The site on 7,8-dihydroneopterin aldolase poses a problem of mixed chemistry. Aromatic and aliphatic side chains lie among charged groups on helices, strands and loops, so a binder has to cover greasy surface without stranding polar atoms away from water. The binder here is a 70-residue miniprotein that meets the site with two helices. Every structure and binding outcome below is predicted, not measured.

Target sequence: MKIRLNEMVFYGFHGVNAEERSLGQRFIVSAVLHTNPTIDKTIRRLEDTIDYTKVYAEIKEIMESRQFYLLEDCANTIADKLLADFPLLEKLTICIQKPSVPIPGSLKSVEVILSRTRNNQEDNLSQ

Starting binder: MSEEERRLEAEIDALLRIQEALYDAYYSLKKKGGSEEDLERIKEALKAVFKAESRLYERLFRARAERERQ

Here is the predicted structure of the unmutated complex.
């Protein structure tokens, strides 16, 4: 199964620019979530799949309660949390956009894209 | 798109205009040598607008999710 969350809007204080961290700005987050297709025909209840409203809530908490210097760190933090909390999640892609804002020294537009596939701890250690 | 979604989008658009005006006011006052206290008050107003926008965007997300589950 593929579940796509398109263009979720959050407000955060992220960035390398000090005024970005002080004033805050809008961030646009998209997520693509993949589950094992072998279970698709057995899905009958919300518990049988990923509840994407809970995914939204976790992303919102990270984006709006935390402060990151780098958007890459933010994307990795989101990926770690989602993989930990949603066992059915096998693969994800997180896109974080920082649209243009009238903050001097801010980039016109930046987009960070992270793709992650679930690995067990032994696979991670045996690189 | 439901009537609630259209209303939420309109409310968000109105708040975005206020947000842009607050950024403009902040930098205009800063350029003119405005006091740190006045700049801080504008930042507090901006954060309050962010809180309102954040709540409305969550309402919009949930309204869309409910419609798609129908």
């Amino acid at each position: 199964m593929k579940i796509r969350l398109n263009e979720m809007v959050f407000y955060g204080f992220h960035g390398v620019n000090a005024e970005e961290r002080s004033l805050g700005q809008r961030f646009i987050v998209s997520a693509v979530l993949h589950t094992n297709p072998t279970i698709d025909k057995t899905i009958r209840r919300l518990e049988d799949t990923i509840d994407y409203t809970k995914v939204y809530a976790e992303i919102k908490e990270i984006m709006e309660s935390r402060q990151f210097y780098l958007l890459e760190d933010c994307a990795n933090t989101i990926a770690d949390k989602l993989l930990a909390d949603f066992p059915l999640l096998e693969k994800l892609t997180i896109c974080i956009q920082k649209p243009s804002v009238p903050i001097p020294g801010s980039l016109k537009s930046v987009e960070v894209i992270l793709s992650r596939t679930r690995n067990n701890q032994e696979d991670n250690l045996s690189q | 798109m439901s009537e609630e979604e259209r209303r939420l989008e309109a409310e968000i658009d109105a708040l975005l205009r206020i947000q842009e005006a607050l950024y403009d006011a902040y930098y205009s006052l800063k350029k003119k040598g405005g006091s740190e206290e006045d700049l801080e008050r504008i930042k507090e107003a901006l954060k309050a607008v962010f809180k309102a926008e954040s709540r409305l965007y969550e309402r919009l997300f949930r309204a869309r999710a409910e419609r798609e589950r129908q």

Each step makes substitutions in the template, meaning the best binder so far.

## Step 1: Leu16 and Lys31

Leu16→Met and Lys31→Ala both fall in the binder's first helix. Leu16 grazes target Tyr11 and Arg26, while Lys31 has no lasting contact.

Predicted binding is essentially unchanged, and the template stays. Met16 only brushes Arg26 and Ala31 engages nothing, which suggests peripheral positions, although binder Glu53 loses its hydrogen bond to target Tyr11.

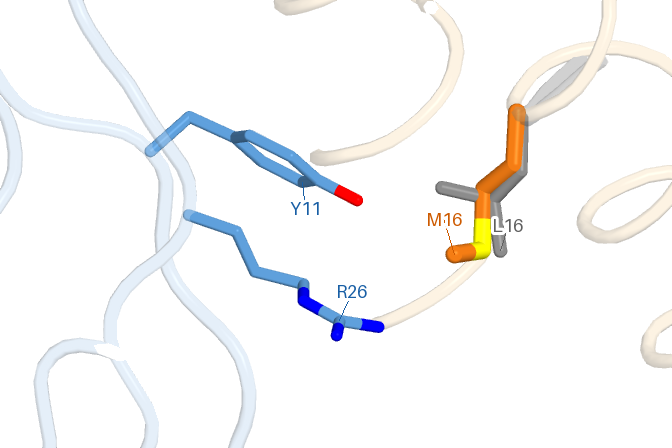
Leu16→Met beside target Tyr11 and Arg26, with the old side chain gray, the new one orange and target residues blue. Dashes in these pictures mark polar contacts in a single prediction; the text goes by what most predictions agree on, which may be fewer bonds.

## Step 2: Phe50 and Phe61

In the second helix, Phe50→Tyr alters a ring lying against target Tyr11 and Gly24. Phe61→Ile replaces one that touches target Met8, Tyr52, Thr53 and Tyr56.

The pair comes out far behind in the prediction and is dropped. Tyr50 adds contact with target Phe13 and hydrogen bonds to the backbone of Leu23 and Gly24, but Ile61 retains only Tyr56, and binder Ser54 releases target Glu64. A short, branched chain probably cannot cover what the ring did.

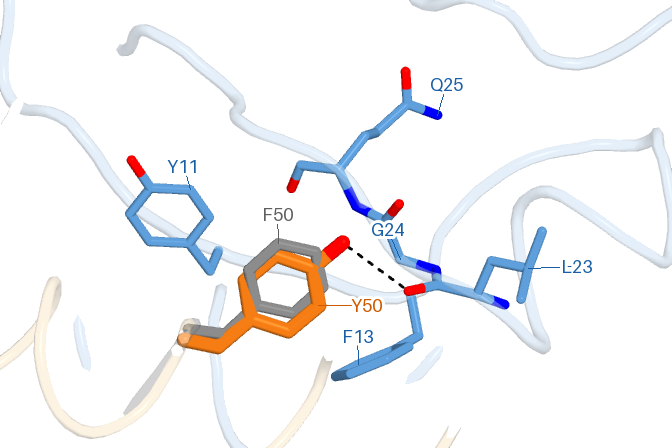
Phe50→Tyr among target Tyr11, Phe13, Leu23 and Gly24.

## Step 3: Gln19 and Arg69

Gln19→Met changes a first-helix residue that skims target Tyr11. Arg69→Asp, near the end of the second helix, changes the salt-bridge partner of target Asp51.

Together they are predicted to impair binding severely, so neither is kept. Met19 settles against Tyr11 while binder Glu53 loses its hold on that ring, and Asp69 hardly reaches target Tyr52. Reversing the charge near Asp51 plausibly contributes.

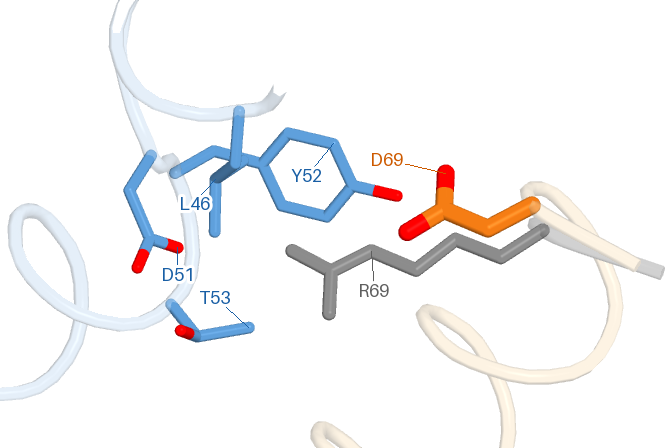
Arg69→Asp near target Asp51, Tyr52 and Thr53.

## Step 4: Glu53 and Glu58

Glu53→Gln and Glu58→Leu neutralize two second-helix acids. Glu53 touches and hydrogen-bonds target Tyr11; Glu58 lies against target Tyr56 and forms a salt bridge with Lys60.

This variant falls behind in the prediction and is set aside. Gln53 preserves both interactions with Tyr11, whereas Leu58 keeps only Tyr56, making the missing salt bridge the likelier cause.

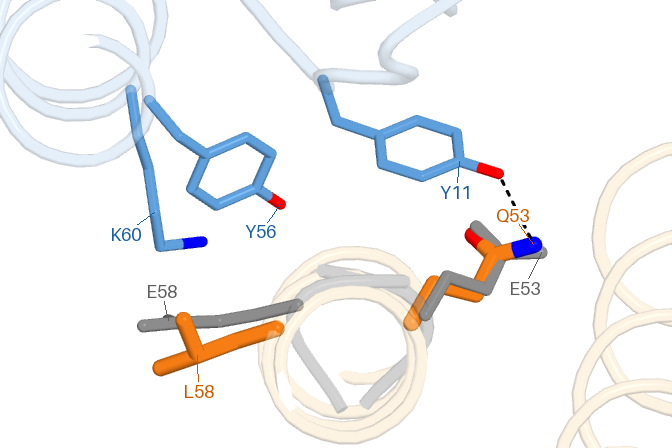
Glu58→Leu and Glu53→Gln with target Tyr11, Tyr56 and Lys60.

## Step 5: Phe50 and Glu53

Phe50→Tyr returns, now with Glu53→Leu. Both original residues rest on target Tyr11, and the glutamate also hydrogen-bonds it.

The combination is predicted to improve binding and becomes the template. Tyr50 again reaches target Phe13 and the backbone of Leu23 and Gly24. Leu53 packs against Tyr11, whose hydrogen bond passes to binder Gln19, and binder Glu68 bonds to target Tyr52. Nonpolar cover with polar groups still satisfied may explain the gain, though neither substitution is isolated. The result also points to Ile61 as the liability in step 2.

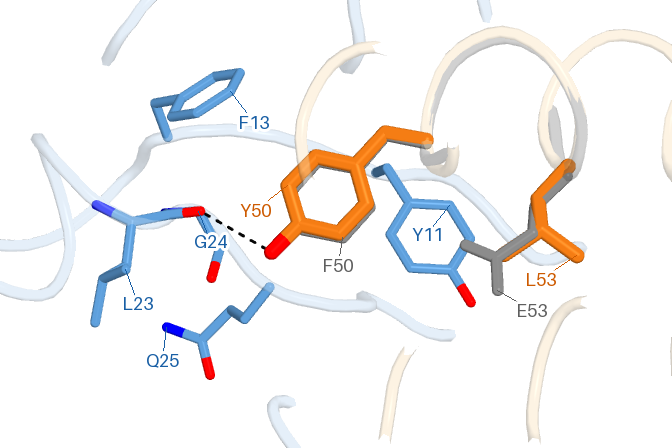
Phe50→Tyr and Glu53→Leu with target Tyr11, Phe13, Leu23 and Gly24.

## Step 6: Lys43 and Tyr57

Next come Lys43→Ile and Tyr57→Asn, both in the second helix. Lys43 hydrogen-bonds target Ser22 and touches Leu23; Tyr57 covers the target's strand residues Val9 and Tyr11.

The prediction is about level, leaving the template in place. Ile43 contacts Ser22, Asn57 makes only glancing contacts, and binder Gln19 leaves Tyr11. These losses do not explain why so little changes.

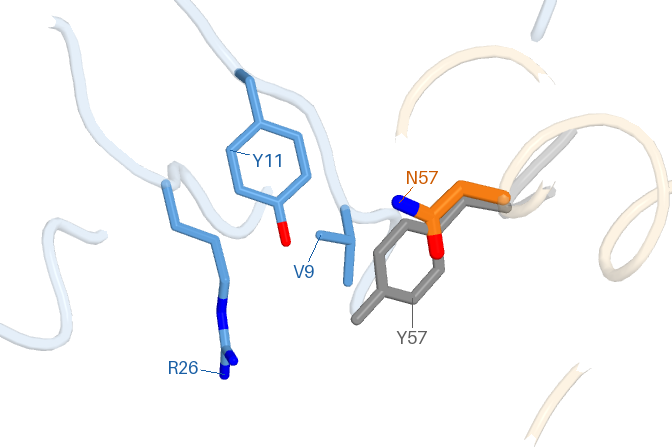
Tyr57→Asn beside target Val9, Tyr11 and Arg26.

## Step 7: Glu58 and Arg69

Glu58→Val replaces the acid that meets target Tyr56 and Lys60. Arg69→Val replaces a chain that, in this template, leans on target Tyr52.

Binding is predicted to be greatly impaired, and both are discarded. Val58 touches Lys60 but cannot pair with its charge, Val69 has no stable partner, and binder Gln19 loses target Tyr11. Valine's low helix propensity may add to the cost.

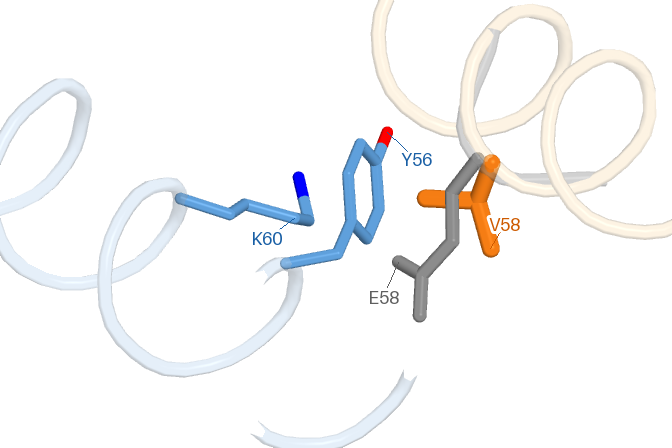
Glu58→Val next to target Tyr56 and Lys60.

## Step 8: Ala65 and Arg69

Ala65→Lys and Arg69→Gln change two residues a helical turn apart, both in contact with target Tyr52.

The prediction puts this variant far behind, and the template stands. Lys65 still meets Tyr52, while Gln69 disengages. That modest change hardly accounts for the drop, although all three variants lacking Arg69 have fared poorly.

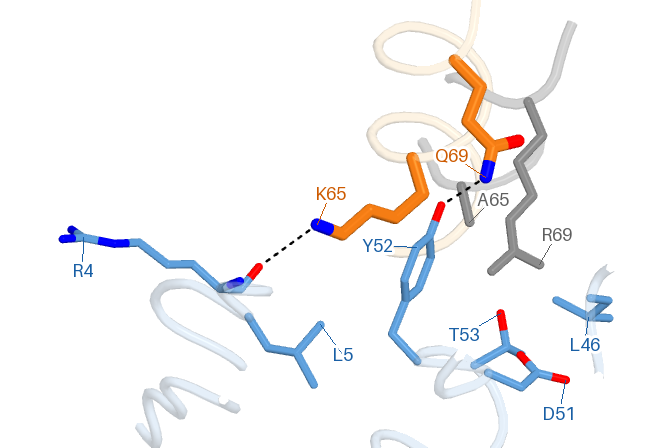
Ala65→Lys and Arg69→Gln near target Asp51, Tyr52 and Thr53.

## Step 9: Tyr26 and Leu53

Tyr26→Arg exchanges a first-helix ring resting on target Leu23, and Leu53→Pro exchanges the leucine on target Tyr11.

These are predicted to impair binding sharply and are not retained. The binder cannot be placed reliably, so its new contacts are unknown. Proline lacks the backbone NH that a helix needs and is the natural suspect, but the arginine may share the blame.

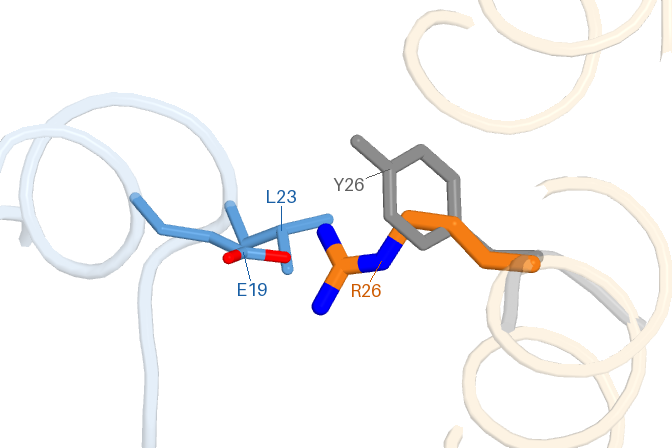
Tyr26→Arg near target Glu19 and Leu23, with the variant laid onto the earlier design's pose.

## Step 10: Glu20 and Ser54

Glu20→Ile alters a first-helix residue just within reach of target Pro102. Ser54→Arg alters one that hydrogen-bonds both Lys60 and Glu64 on a target helix.

The design lands far behind in the prediction and is dropped. No dependable binding geometry emerges. A bulky cation may fit badly where serine sat beside Lys60, but there are no contacts to confirm it.

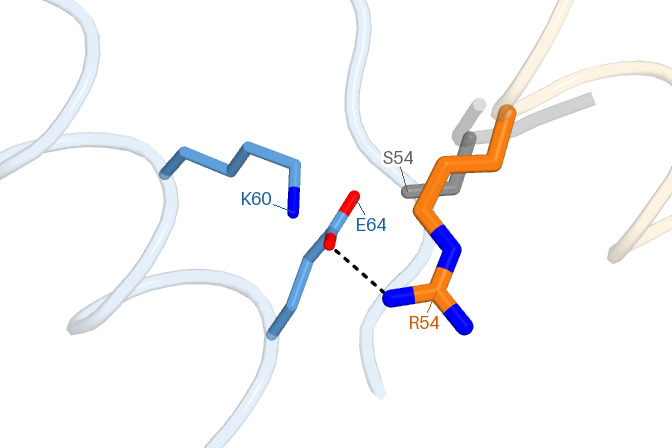
Ser54→Arg with target Lys60 and Glu64.

## Step 11: Tyr57 and Phe61

Tyr57→His and Phe61→Trp swap rings for rings. Tyr57 sits on target Val9 and Tyr11, and Phe61 on target Tyr52, Thr53 and Tyr56.

Predicted binding holds roughly steady, and the template is unchanged. Both new rings preserve that packing, and His57 hydrogen-bonds Tyr11 as binder Gln19 lets go. The contrast with isoleucine suggests that position 61 needs a broad aromatic face.

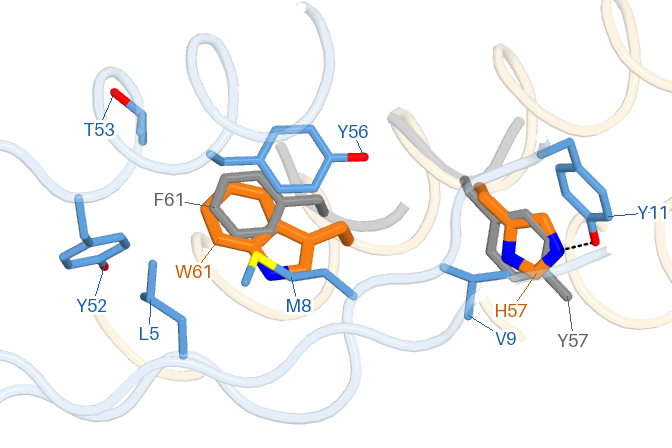
Phe61→Trp and Tyr57→His among target Val9, Tyr11, Tyr52, Thr53 and Tyr56.

## Step 12: Tyr27 and Glu68

Tyr27→His changes a first-helix ring touching target Glu19, Leu23 and Ile103. Glu68→Leu changes a hydrogen-bond partner of target Tyr52.

The variant comes out neither ahead nor behind in the prediction and is not adopted. His27 trades the packing for a hydrogen bond to Glu19, Leu68 makes no regular contact, and binder Tyr23 loses its bond to target Gly24. Either those interactions are dispensable or the new bond offsets them.

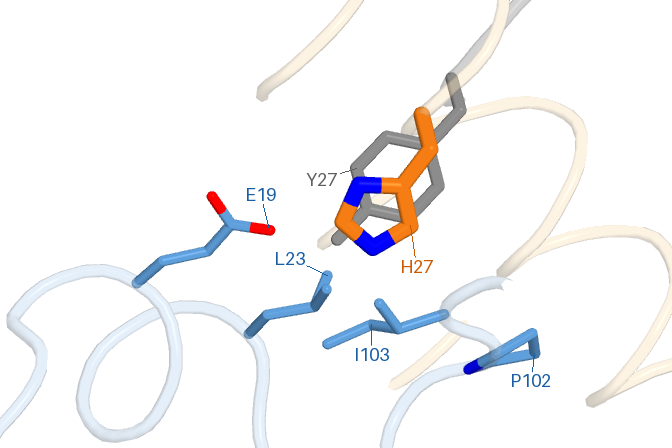
Tyr27→His beside target Glu19, Leu23, Pro102 and Ile103.

## Step 13: Lys43 and Arg62

Lys43→Ile reappears, this time with Arg62→Phe. Lys43 engages target Ser22 and Leu23, while Arg62, farther along the second helix, grazes target Thr53 and Ala57.

This pair comes out ahead in the prediction and joins Tyr50 and Leu53 in the template. Ile43 lies against Ser22 and Leu23. Phe62 spreads over target Tyr52, Thr53 and Tyr56, and its neighbor Phe61 gives up Thr53 and gains target Met8. Since Ile43 was part of a neutral pair earlier, the added ring is the likelier source, though it is never tested alone.

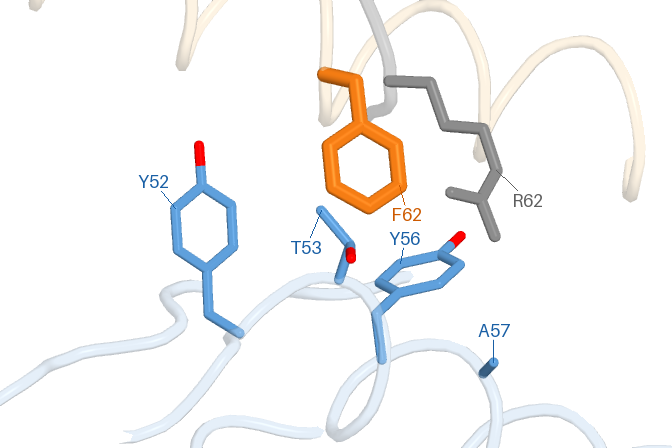
Arg62→Phe with target Tyr52, Thr53, Tyr56 and Ala57.

## Step 14: Ser54 and Glu58

Ser54→Val and Glu58→Asp alter both polar partners of target Lys60. The serine also bonds to target Glu64, and the glutamate rests on target Tyr56.

The substitutions are predicted to impair binding heavily and are rejected. Asp58 keeps the salt bridge and hydrogen-bonds Tyr56. Val54 touches target Tyr11 and Glu64 but has no hydroxyl to offer, so a nonpolar group against a carboxylate is a plausible cost.

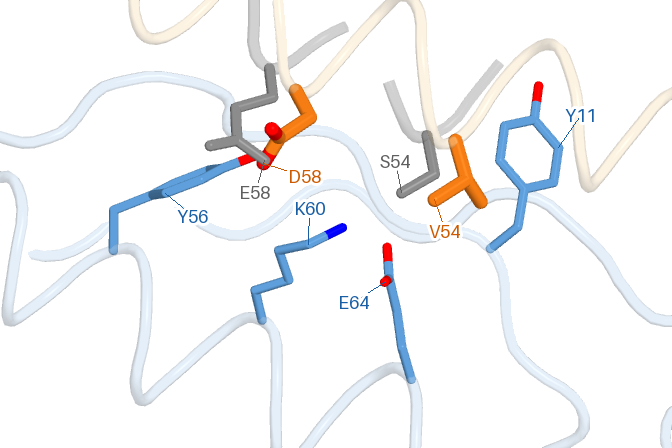
Ser54→Val and Glu58→Asp with target Tyr11, Tyr56, Lys60 and Glu64.

## Step 15: Lys47 and Glu58

Lys47→Met changes a second-helix chain lying on target Phe13. Glu58→Ala shortens the residue that meets target Tyr56 and Lys60.

In the prediction the variant trails far behind, so the template remains. Its placement is too uncertain to read contacts from. Alanine cannot form the salt bridge, which fits the leucine and valine results, but an effect of Met47 cannot be excluded.

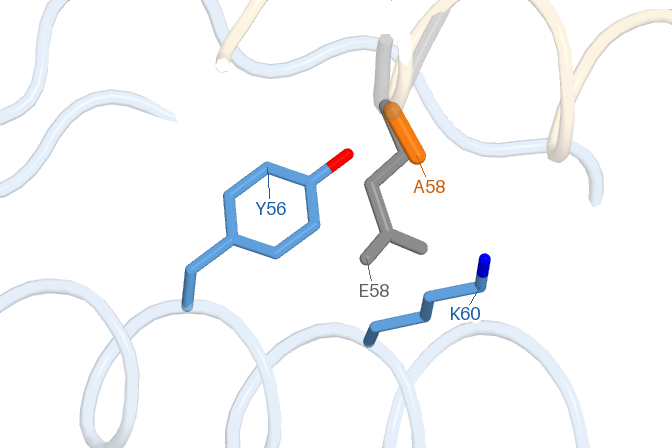
Glu58→Ala near target Tyr56 and Lys60, with the variant laid onto the earlier design's pose.

## Step 16: Gln19 and Phe61

Gln19→Leu replaces an amide that touches and hydrogen-bonds target Tyr11. Phe61→Leu replaces the ring now set among target Leu5, Met8 and Tyr56.

The pair is predicted to impair binding and is not kept. Leu19 holds Tyr11 by packing alone, and Leu61 reaches only Tyr56. Binder Tyr23 and Tyr27 also lose hydrogen bonds to the target. As with isoleucine, a smaller chain at 61 seems to leave the patch underfilled.

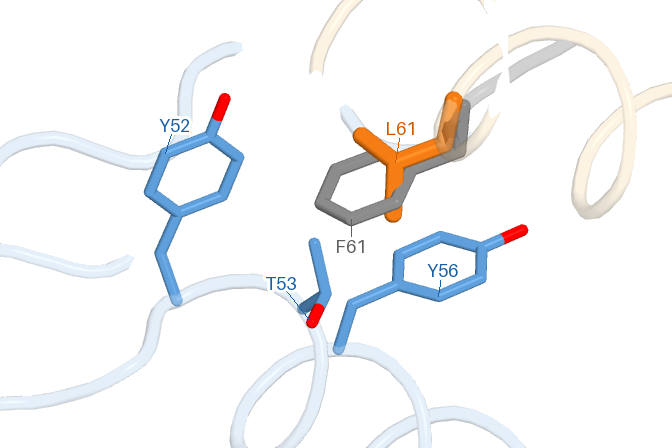
Phe61→Leu with target Tyr52, Thr53 and Tyr56, with the old binder laid onto the new pose.

## What the predictions favor

The best design overall is that of step 13. It carries Lys43→Ile, Phe50→Tyr, Glu53→Leu and Arg62→Phe, comes out ahead of the start in the prediction, and has a confidently modelled interface.

Final binder: MSEEERRLEAEIDALLRIQEALYDAYYSLKKKGGSEEDLERIIEALKAVYKALSRLYERLFFARAERERQ

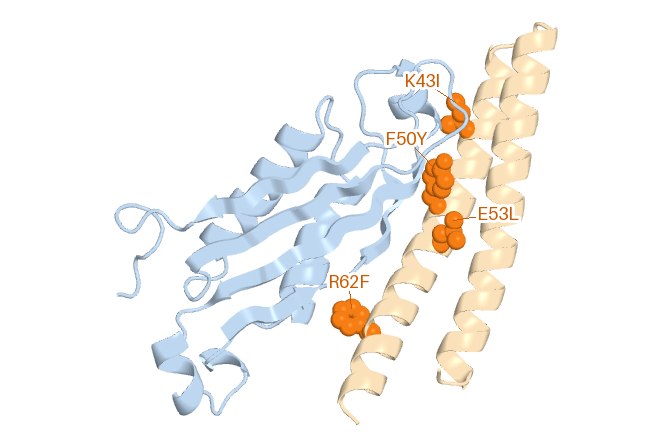
The final complex, with the target pale blue, the binder pale orange and side chains that differ from the start as orange spheres.

The predictions favor aromatic rings at binder positions 61 and 62, covering target Leu5, Met8, Tyr52, Thr53 and Tyr56. Around target Tyr11 they favor binder Leu53 together with Tyr50, which also bonds to the target backbone, while binder Gln19 supplies a polar partner. Binder Tyr23, Tyr26, Tyr27, Lys30 and Ile43 line the target's Glu19 to Gly24 stretch and its Pro102 loop, though their individual worth is less clear.

The center of the interface appears to need polarity: a small hydroxyl at binder position 54 and a glutamate at 58, facing target Lys60 and Glu64. Every variant altering either falls behind. Other things to avoid are aliphatic replacements at 61, proline within the helix and probably the loss of Arg69, whereas positions 16, 27, 31, 57 and 68 tolerate the changes tried. Because all substitutions come in pairs, each of these preferences remains an inference.